# Substitutions in a minibinder against a clostridial CopG domain protein

The target was a ribbon-helix-helix protein CopG domain-containing protein from Clostridia.

Target sequence: MEPRLSHQVSVRFDKPMFAKLWAASTAEGITVAEQVRRIVEAYFRGESARVGAPVVEDAVRRVMEPHIDRLAGMIAHNGVAAGTAAWLAKALVNLLTEVDPDDAWDQAVARAKAGVRRSMKENTEVEQVDED

Starting binder sequence: PRLSRRQLEDIKELIEDIIEELERIIKSLRKIIAILEAMGFSGITEVLIEQAEDNIDYAEGIIELFEELYDIAEDKLNS

Predicted starting complex, target first:
Amino acid sequence: MEPRLSHQVSVRFDKPMFAKLWAASTAEGITVAEQVRRIVEAYFRGESARVGAPVVEDAVRRVMEPHIDRLAGMIAHNGVAAGTAAWLAKALVNLLTEVDPDDAWDQAVARAKAGVRRSMKENTEVEQVDED
Amino acid sequence: PRLSRRQLEDIKELIEDIIEELERIIKSLRKIIAILEAMGFSGITEVLIEQAEDNIDYAEGIIELFEELYDIAEDKLNS
């Protein structure tokens, strides 16, 4: 079964970028849409650095930017949700213990941040432990 | 104890629900990392992958704290 073009994105280019795409597509005798598809395919095959330096990189970046922005927003949303849970933990420290929740909270946050920054920089430990 | 038995049992149930939500957050972040890795953009996606991994470690640390609070609530119920 041959691949079909079943997914669509709508993208806009400024005048200089579109002129470059139009010139390249005209030179190849293909549509601008096909030129963009070829550039994206070459980028994912690791050929982007060899296929038309700045024009290729800029075109791929612009096509992918909205999807990357959406993923960044999802990451931020999940971070806020975890922060909300952290607030609830602070309230429960106060309710369950006689310890000042701000002191206990500061120690817990410092421990979590240190683990995040350093273990994740070394990375392989977190990936290997994740099977729990 | 300052908290009634019913309140302590409600707190344990709340903690269980929060841990479950945090585990769903971790699962979502891992899916996002897999998507970013499949994209293959080293410069563009590396920062986002690091941020997602940082959020996973943060959520895991919060789960550990809730587990400790769960044990404290259990101890108060048994005392």

All structures and binding changes described here were computed predictions rather than measurements.

## Trial 1: E53N and L65F

Changing the binder's E to N at position 53 and L to F at position 65 was predicted to weaken binding. In the second helix, L65 had rested against target A89 and W105, whereas E53 had no consistent partner. The variant could not be placed reliably, so crowding by the larger ring was only a possible explanation. The parent sequence, meaning the best design so far, was kept.

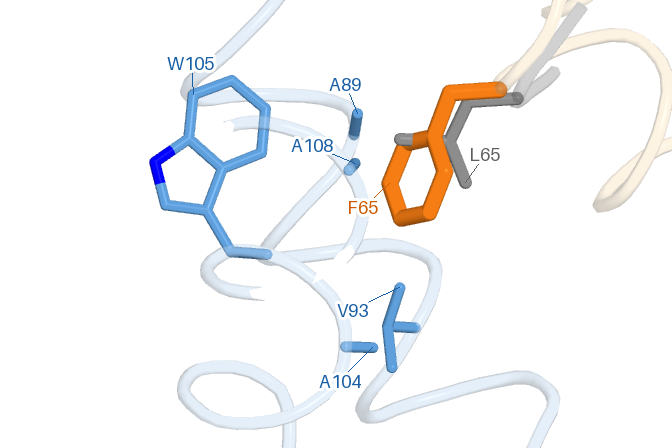
L to F at position 65 near target A89 and W105, with the old side chain gray, the new one orange and target residues blue. In every panel, a dashed line is a polar contact in that particular model; the text goes by what most predictions agree on, which may be fewer bonds.

## Trial 2: R2K and L48A

Substituting R to K at position 2 and L to A at position 48 gave a predicted loss, with no dependable bound arrangement. Binder R2, in a loop, had only grazed target E98, but L48 in the second helix had met target A72 and I75. Alanine probably left that hydrophobic patch poorly covered.

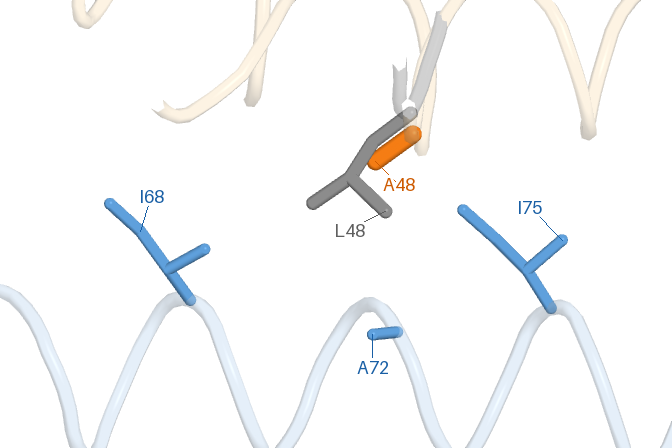
L to A at position 48, overlaid on the parent pose, with target I68, A72 and I75.

## Trial 3: R2K and L22A

The combination of R to K at position 2 and L to A at position 22 was predicted to be damaging, and its binding mode was uncertain. From the binder's first helix, L22 had reached target A82 and A85. Such small partners may need a long side chain to bridge the gap, although a contribution from the lysine was not excluded.

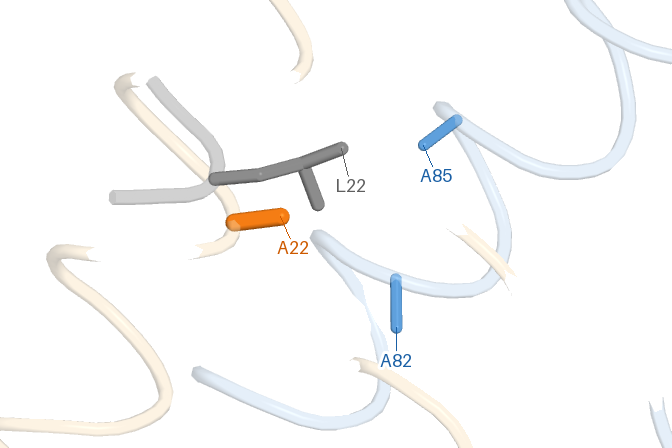
L to A at position 22, with target A82 and A85.

## Trial 4: R2L and F41M

Together, R to L at position 2 and F to M at position 41 were predicted to be tolerated. Binder position 2 still only brushed target E98. The loop residue F41 had contacted target Y43, V60, M64 and I68; methionine kept M64 and I68 as the binder shifted. The ring appeared dispensable, but without a gain the parent sequence stayed.

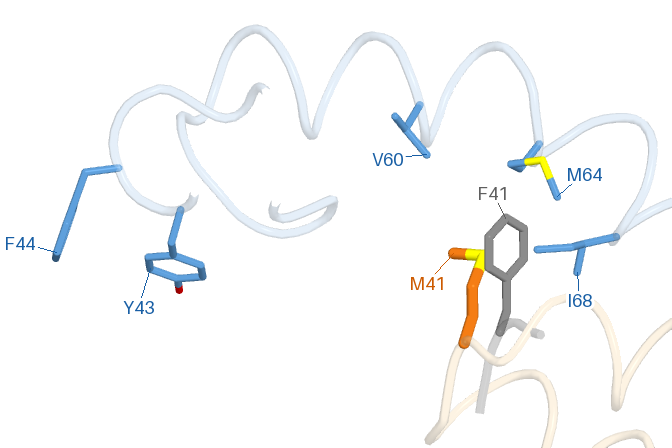
F to M at position 41, with target Y43, V60, M64 and I68.

## Trial 5: D57F and A73R

With D to F at position 57 and A to R at position 73, the binder was predicted to bind more weakly. Both sites lay in its second helix, D57 against target V116 and A73 against target L96. No reliable complex emerged. A long, charged arginine might fit poorly beside leucine, but either substitution could have been responsible.

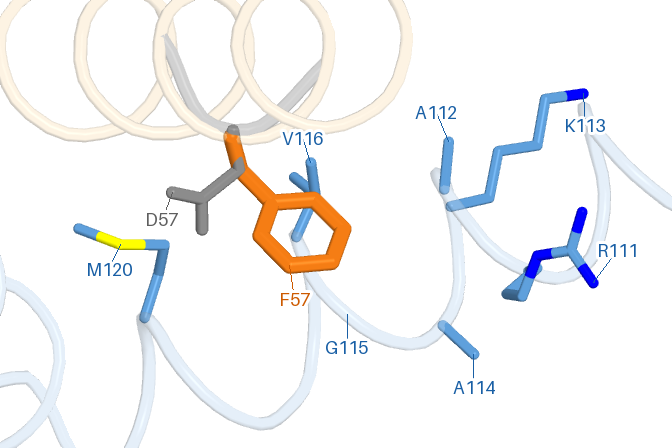
D to F at position 57, overlaid on the parent pose, with target A112, V116 and M120.

## Trial 6: L36Y and M39Y

Introducing L to Y at position 36 and M to Y at position 39 was predicted to destabilize the complex. Late in the binder's first helix, L36 had lain against target L71, and M39 against target M64 and I68. Bulky rings with polar tips may have suited this aliphatic surface poorly, though the variant's placement was too uncertain to tell.

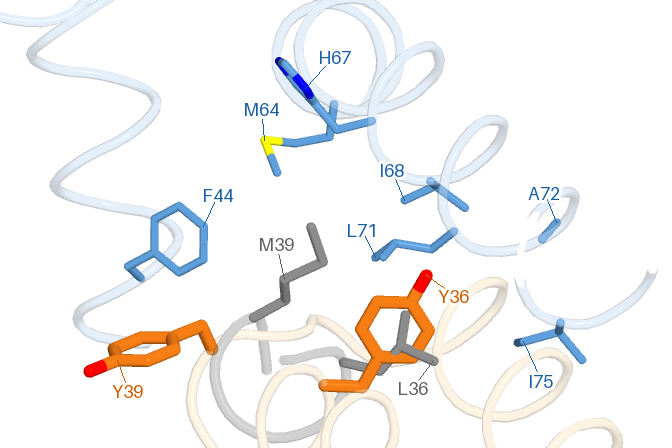
L to Y at position 36 and M to Y at position 39, overlaid on the parent pose, with target M64, I68 and L71.

## Trial 7: L22V and E53P

Pairing L to V at position 22 with E to P at position 53 produced a predicted loss and left the binding mode unresolved. Valine, like alanine earlier, might have fallen short of target A82 and A85. Proline, which lacks a backbone hydrogen-bond donor, could also have disrupted the binder's second helix.

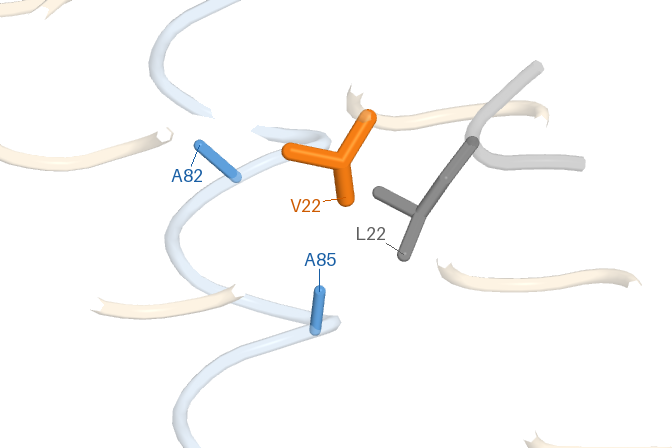
L to V at position 22, with target A82 and A85.

## Trial 8: Q51R and E53K

The substitutions Q to R at position 51 and E to K at position 53 left predicted binding essentially unchanged and were not retained. Before and after, binder position 51 only skimmed target I75 and position 53 lacked a stable partner, which probably explained their tolerance of positive charge. Elsewhere, binder I72 gained contact with target L96.

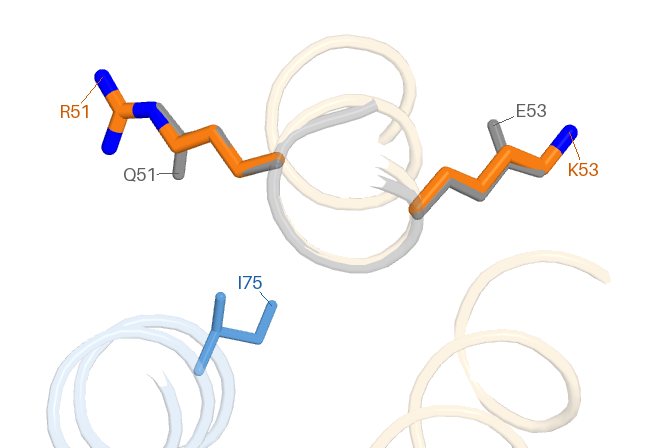
Q to R at position 51 and E to K at position 53, with target I75 and the parent binder overlaid on the new pose.

## Trial 9: I18V and L36Y

A variant carrying I to V at position 18 and L to Y at position 36 was predicted to bind more weakly and could not be positioned with confidence. In the first helix, binder I18 had lightly touched target A85 and L88. The recurrence of tyrosine at position 36 suggested a poor fit beside target L71, although it was never tested alone.

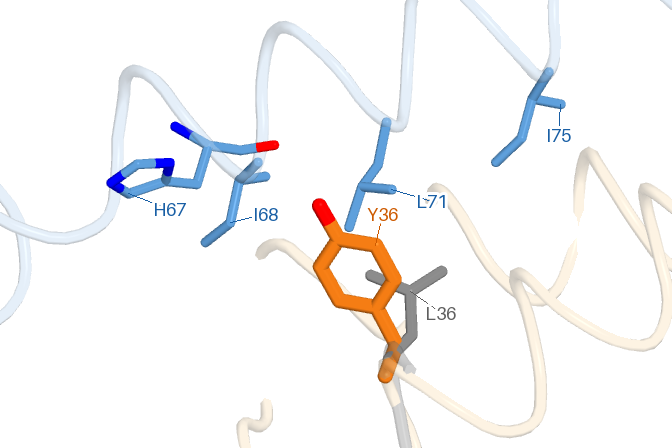
L to Y at position 36, overlaid on the parent pose, with target H67, I68, L71 and I75.

## Trial 10: L36I and E53F

Changing L to I at position 36 and E to F at position 53 was predicted to be neutral, so the parent sequence stayed. Isoleucine replaced the packing against target L71 with glancing contacts to L71 and I75. Binder F53 found no lasting partner, and binder I72 again met target L96. Position 36 seemed to accept looser aliphatic contact more readily than an aromatic ring.

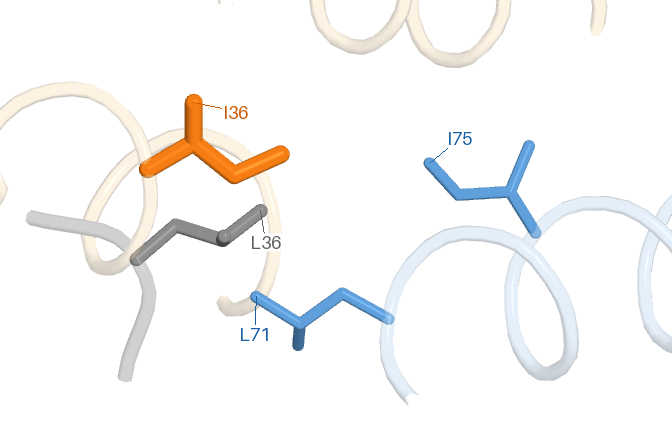
L to I at position 36, with target L71 and I75.

## Trial 11: Y58F and F66Y

Exchanging Y to F at position 58 and F to Y at position 66 was predicted to strengthen binding, and both entered the parent sequence. In the binder's second helix, Y58 had contacted target A82, whereas F58 also reached A86 and V116. Binder Y66 kept the old ring's packing against target A85, A89 and L92, gave up L88, and hydrogen-bonded to the backbone of A85 and A89. Binder I62 lost contact with target A82.

A hydroxyl was thus removed among nonpolar side chains and added where it had backbone partners. Either change could have supplied the gain.

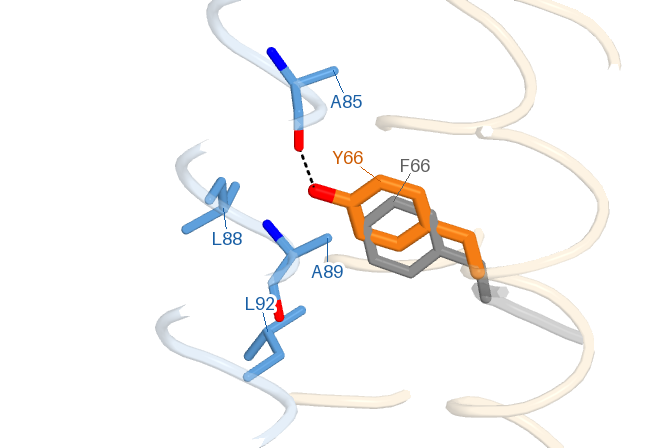
F to Y at position 66, with target A85, L88, A89 and L92.

## Trial 12: L22G and E68G

Substituting L to G at position 22 and E to G at position 68 was predicted to be severely damaging, leaving no trustworthy pose. Glycine removed the side chain that had covered target A82 and A85, while binder E68 had only grazed target R111. Placing a flexible glycine in each helix probably compounded the lost packing.

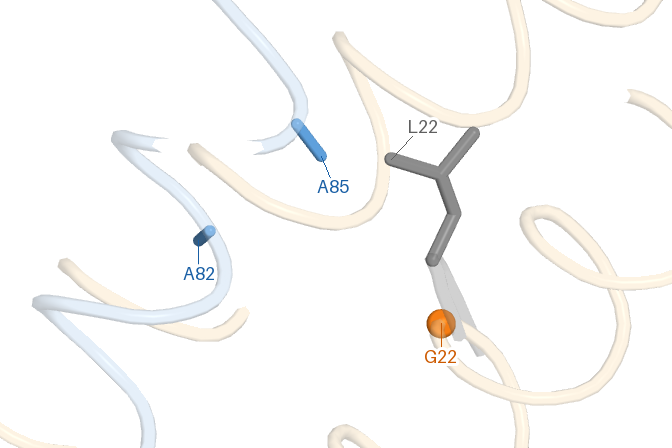
L to G at position 22, with target A82 and A85.

## Trial 13: I25R and L48Y

Together, I to R at position 25 and L to Y at position 48 were predicted to weaken binding. In the first helix, binder R25 preserved contact with target N78 and A81 and added a hydrogen bond to N78, but binder S28 lost its own bond to that residue. Binder Y48 kept target A72 and traded I75 for I68, which binder F41 ceased to contact. The new interactions apparently did not compensate for those displaced.

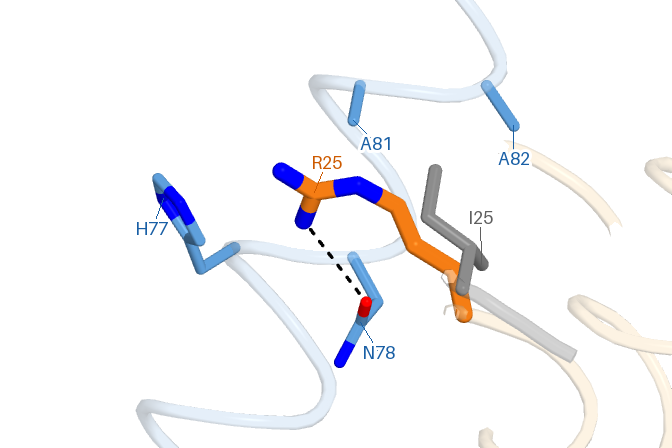
I to R at position 25, with target N78 and A81.

## Trial 14: E37R and N55V

The pair E to R at position 37 and N to V at position 55 was predicted to be advantageous and was carried forward. Position 37, in the binder's first helix, had no consistent target contact in either form. In the second helix, N55 had hydrogen-bonded to the backbone of target I75, whereas V55 sat against target G79. The bond between binder S28 and target N78 also disappeared. Nonpolar coverage of the surface left open by glycine may have outweighed these bonds, although valine's effect was not isolated.

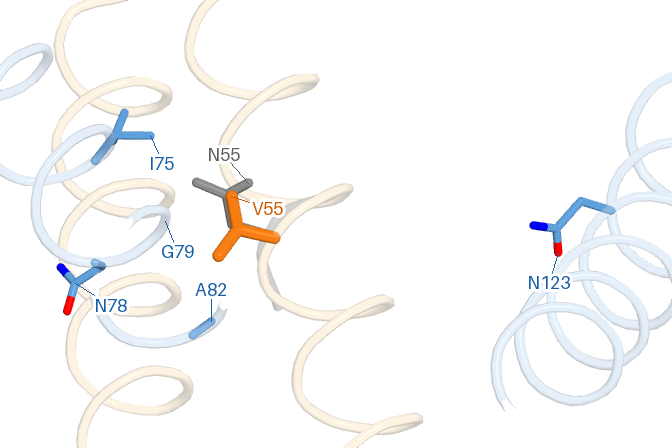
N to V at position 55, with target I75, N78 and G79.

## Trial 15: L29Y and L48M

Introducing L to Y at position 29 and L to M at position 48 caused a large predicted loss. The binder's leucines had approached target I75 from different helices, with L29 also meeting target N78 and L48 meeting target A72. The variant had no reliable placement, but a bulky ring and a more flexible chain plausibly disturbed this close fit.

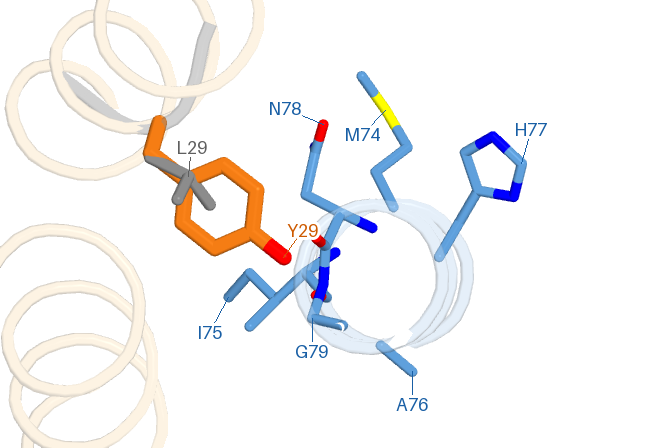
L to Y at position 29, overlaid on the parent pose, with target M74, I75 and N78.

## Trial 16: E60K and I62A

With E to K at position 60 and I to A at position 62, the binder was predicted to bind much more tightly and became the parent sequence. In its second helix, K60 lightly touched target A112, where E60 had lacked a partner. Binder I62 had contacted target A86, whereas A62 met target W105.

Nearby, binder F58, E64 and L65 gained contacts with target G83, A108 and V93, respectively, while binder I11 lost target L92. The smaller side chain may have let the helix settle closer to the target, although the charge reversal could also have contributed.

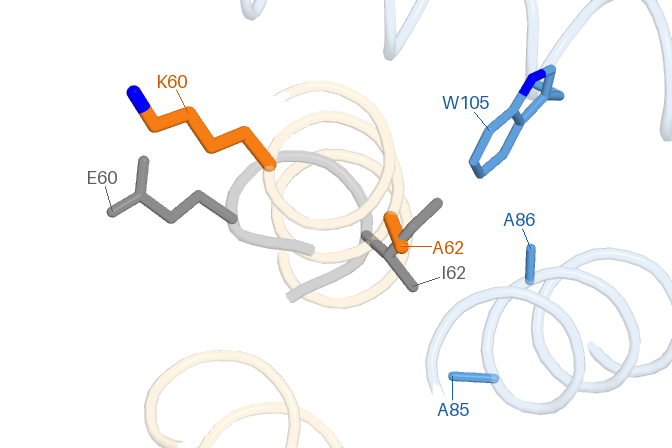
I to A at position 62 and E to K at position 60, with target A85, A86 and W105.

## Trial 17: A62V and Y66N

Changing A to V at position 62 and Y to N at position 66 was predicted to destabilize the complex. Binder V62 kept target W105 and added A85 and A86, while binder I11 and A73 picked up target L92 and L96, respectively. However, binder N66 only brushed target A89 and L92, losing tyrosine's packing and backbone hydrogen bonds. That loss was a likely cause, though renewed bulk at position 62 may also have mattered.

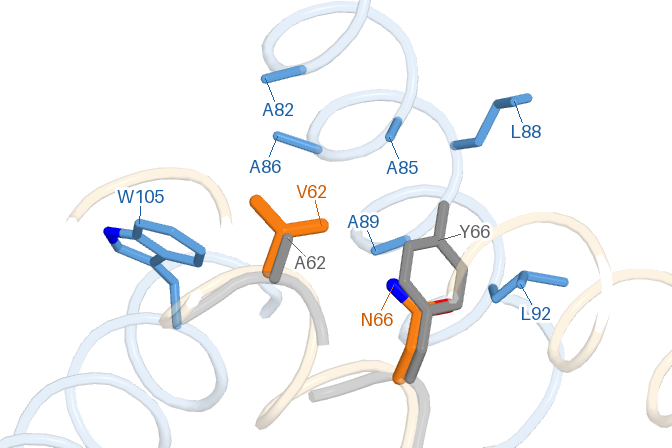
Y to N at position 66 and A to V at position 62, with target A85, A86, A89, L92 and W105.

## Trial 18: M39Q and K76N

The substitutions M to Q at position 39 and K to N at position 76 were predicted to be damaging. Binder M39 had covered target M64, I68 and L71, but the more polar glutamine made no lasting contact. Late in the second helix, binder K76 had lain against target L96 and hydrogen-bonded to its backbone; the shorter asparagine scarcely reached it. Binder E64 and L65 also lost target A108. Both ends of the interface appeared to have loosened.

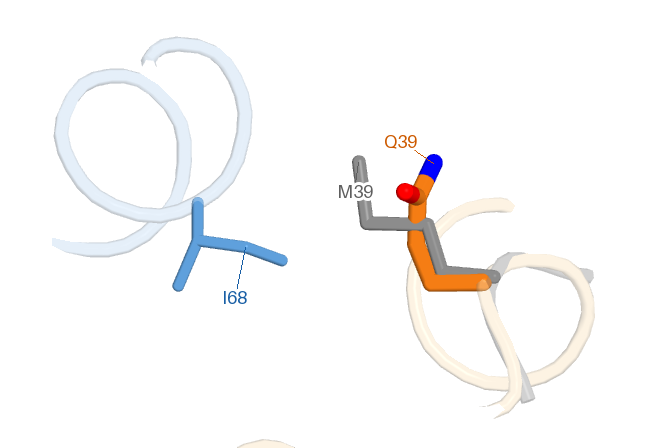
M to Q at position 39, with target I68 and the parent binder overlaid on the new pose.

## Trial 19: E64H and E67Y

Combining E to H at position 64 with E to Y at position 67 was predicted to be tolerated, and the parent sequence stayed. In the second helix, binder H64 kept target A112 but lost A108. Binder Y67 exchanged a faint contact with target R117 for packing against R118 and M120, and binder F41 gained target F44. The contacts did not reveal why this added packing brought no benefit.

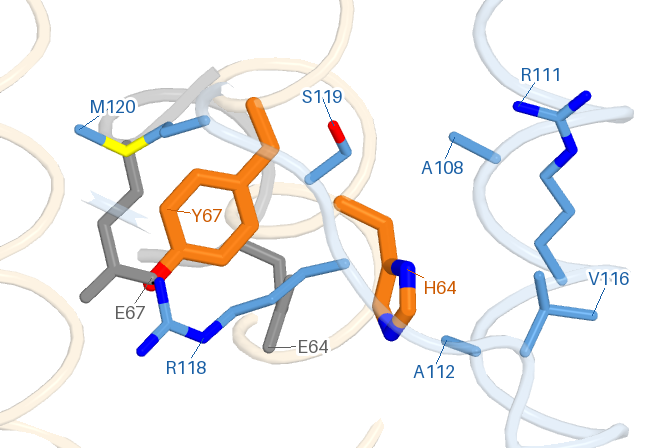
E to H at position 64 and E to Y at position 67, with target A108, A112, R118 and M120.

## The final design and the target's preferences

The best design came from trial 16 and was predicted to bind much more tightly than the starting binder, with a confidently modelled interface. It carried the paired substitutions from trials 11, 14 and 16, giving R37, V55, F58, K60, A62 and Y66.

Final binder sequence: PRLSRRQLEDIKELIEDIIEELERIIKSLRKIIAILRAMGFSGITEVLIEQAEDVIDFAKGAIELYEELYDIAEDKLNS

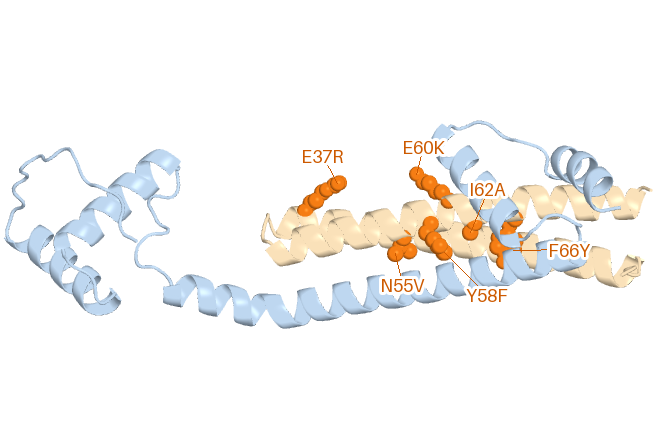
The final complex, with the target pale blue, the binder pale orange and side chains that differ from the start as orange spheres.

The predictions favored a hydrophobic face spanning both binder helices, with side chains sized to the target surface. Binder L29, I32, L36, M39 and L48 covered the target's stretch from M64 to N78, and binder L22 reached target A82 and A85. Along the target's glycine- and alanine-rich stretch and neighboring W105, the favored binder residues were valine at 55, phenylalanine at 58, a small alanine at 62 and leucine at 65. Tyrosine at 66 combined ring packing with backbone hydrogen bonds. Farther along, binder L69 and K76 engaged target L96, while binder E68 and D75 formed salt bridges with target R111 and K121, respectively.

Because substitutions came in pairs, individual preferences remained inferences. The predictions disfavored variants that shortened binder L22, replaced L48, put aromatic rings at 29, 36, 39 or 65, put polar amides at 39, 66 or 76, or introduced glycine or proline into the helices. They left room for methionine at 41, arginine at 51, and lysine or phenylalanine at 53.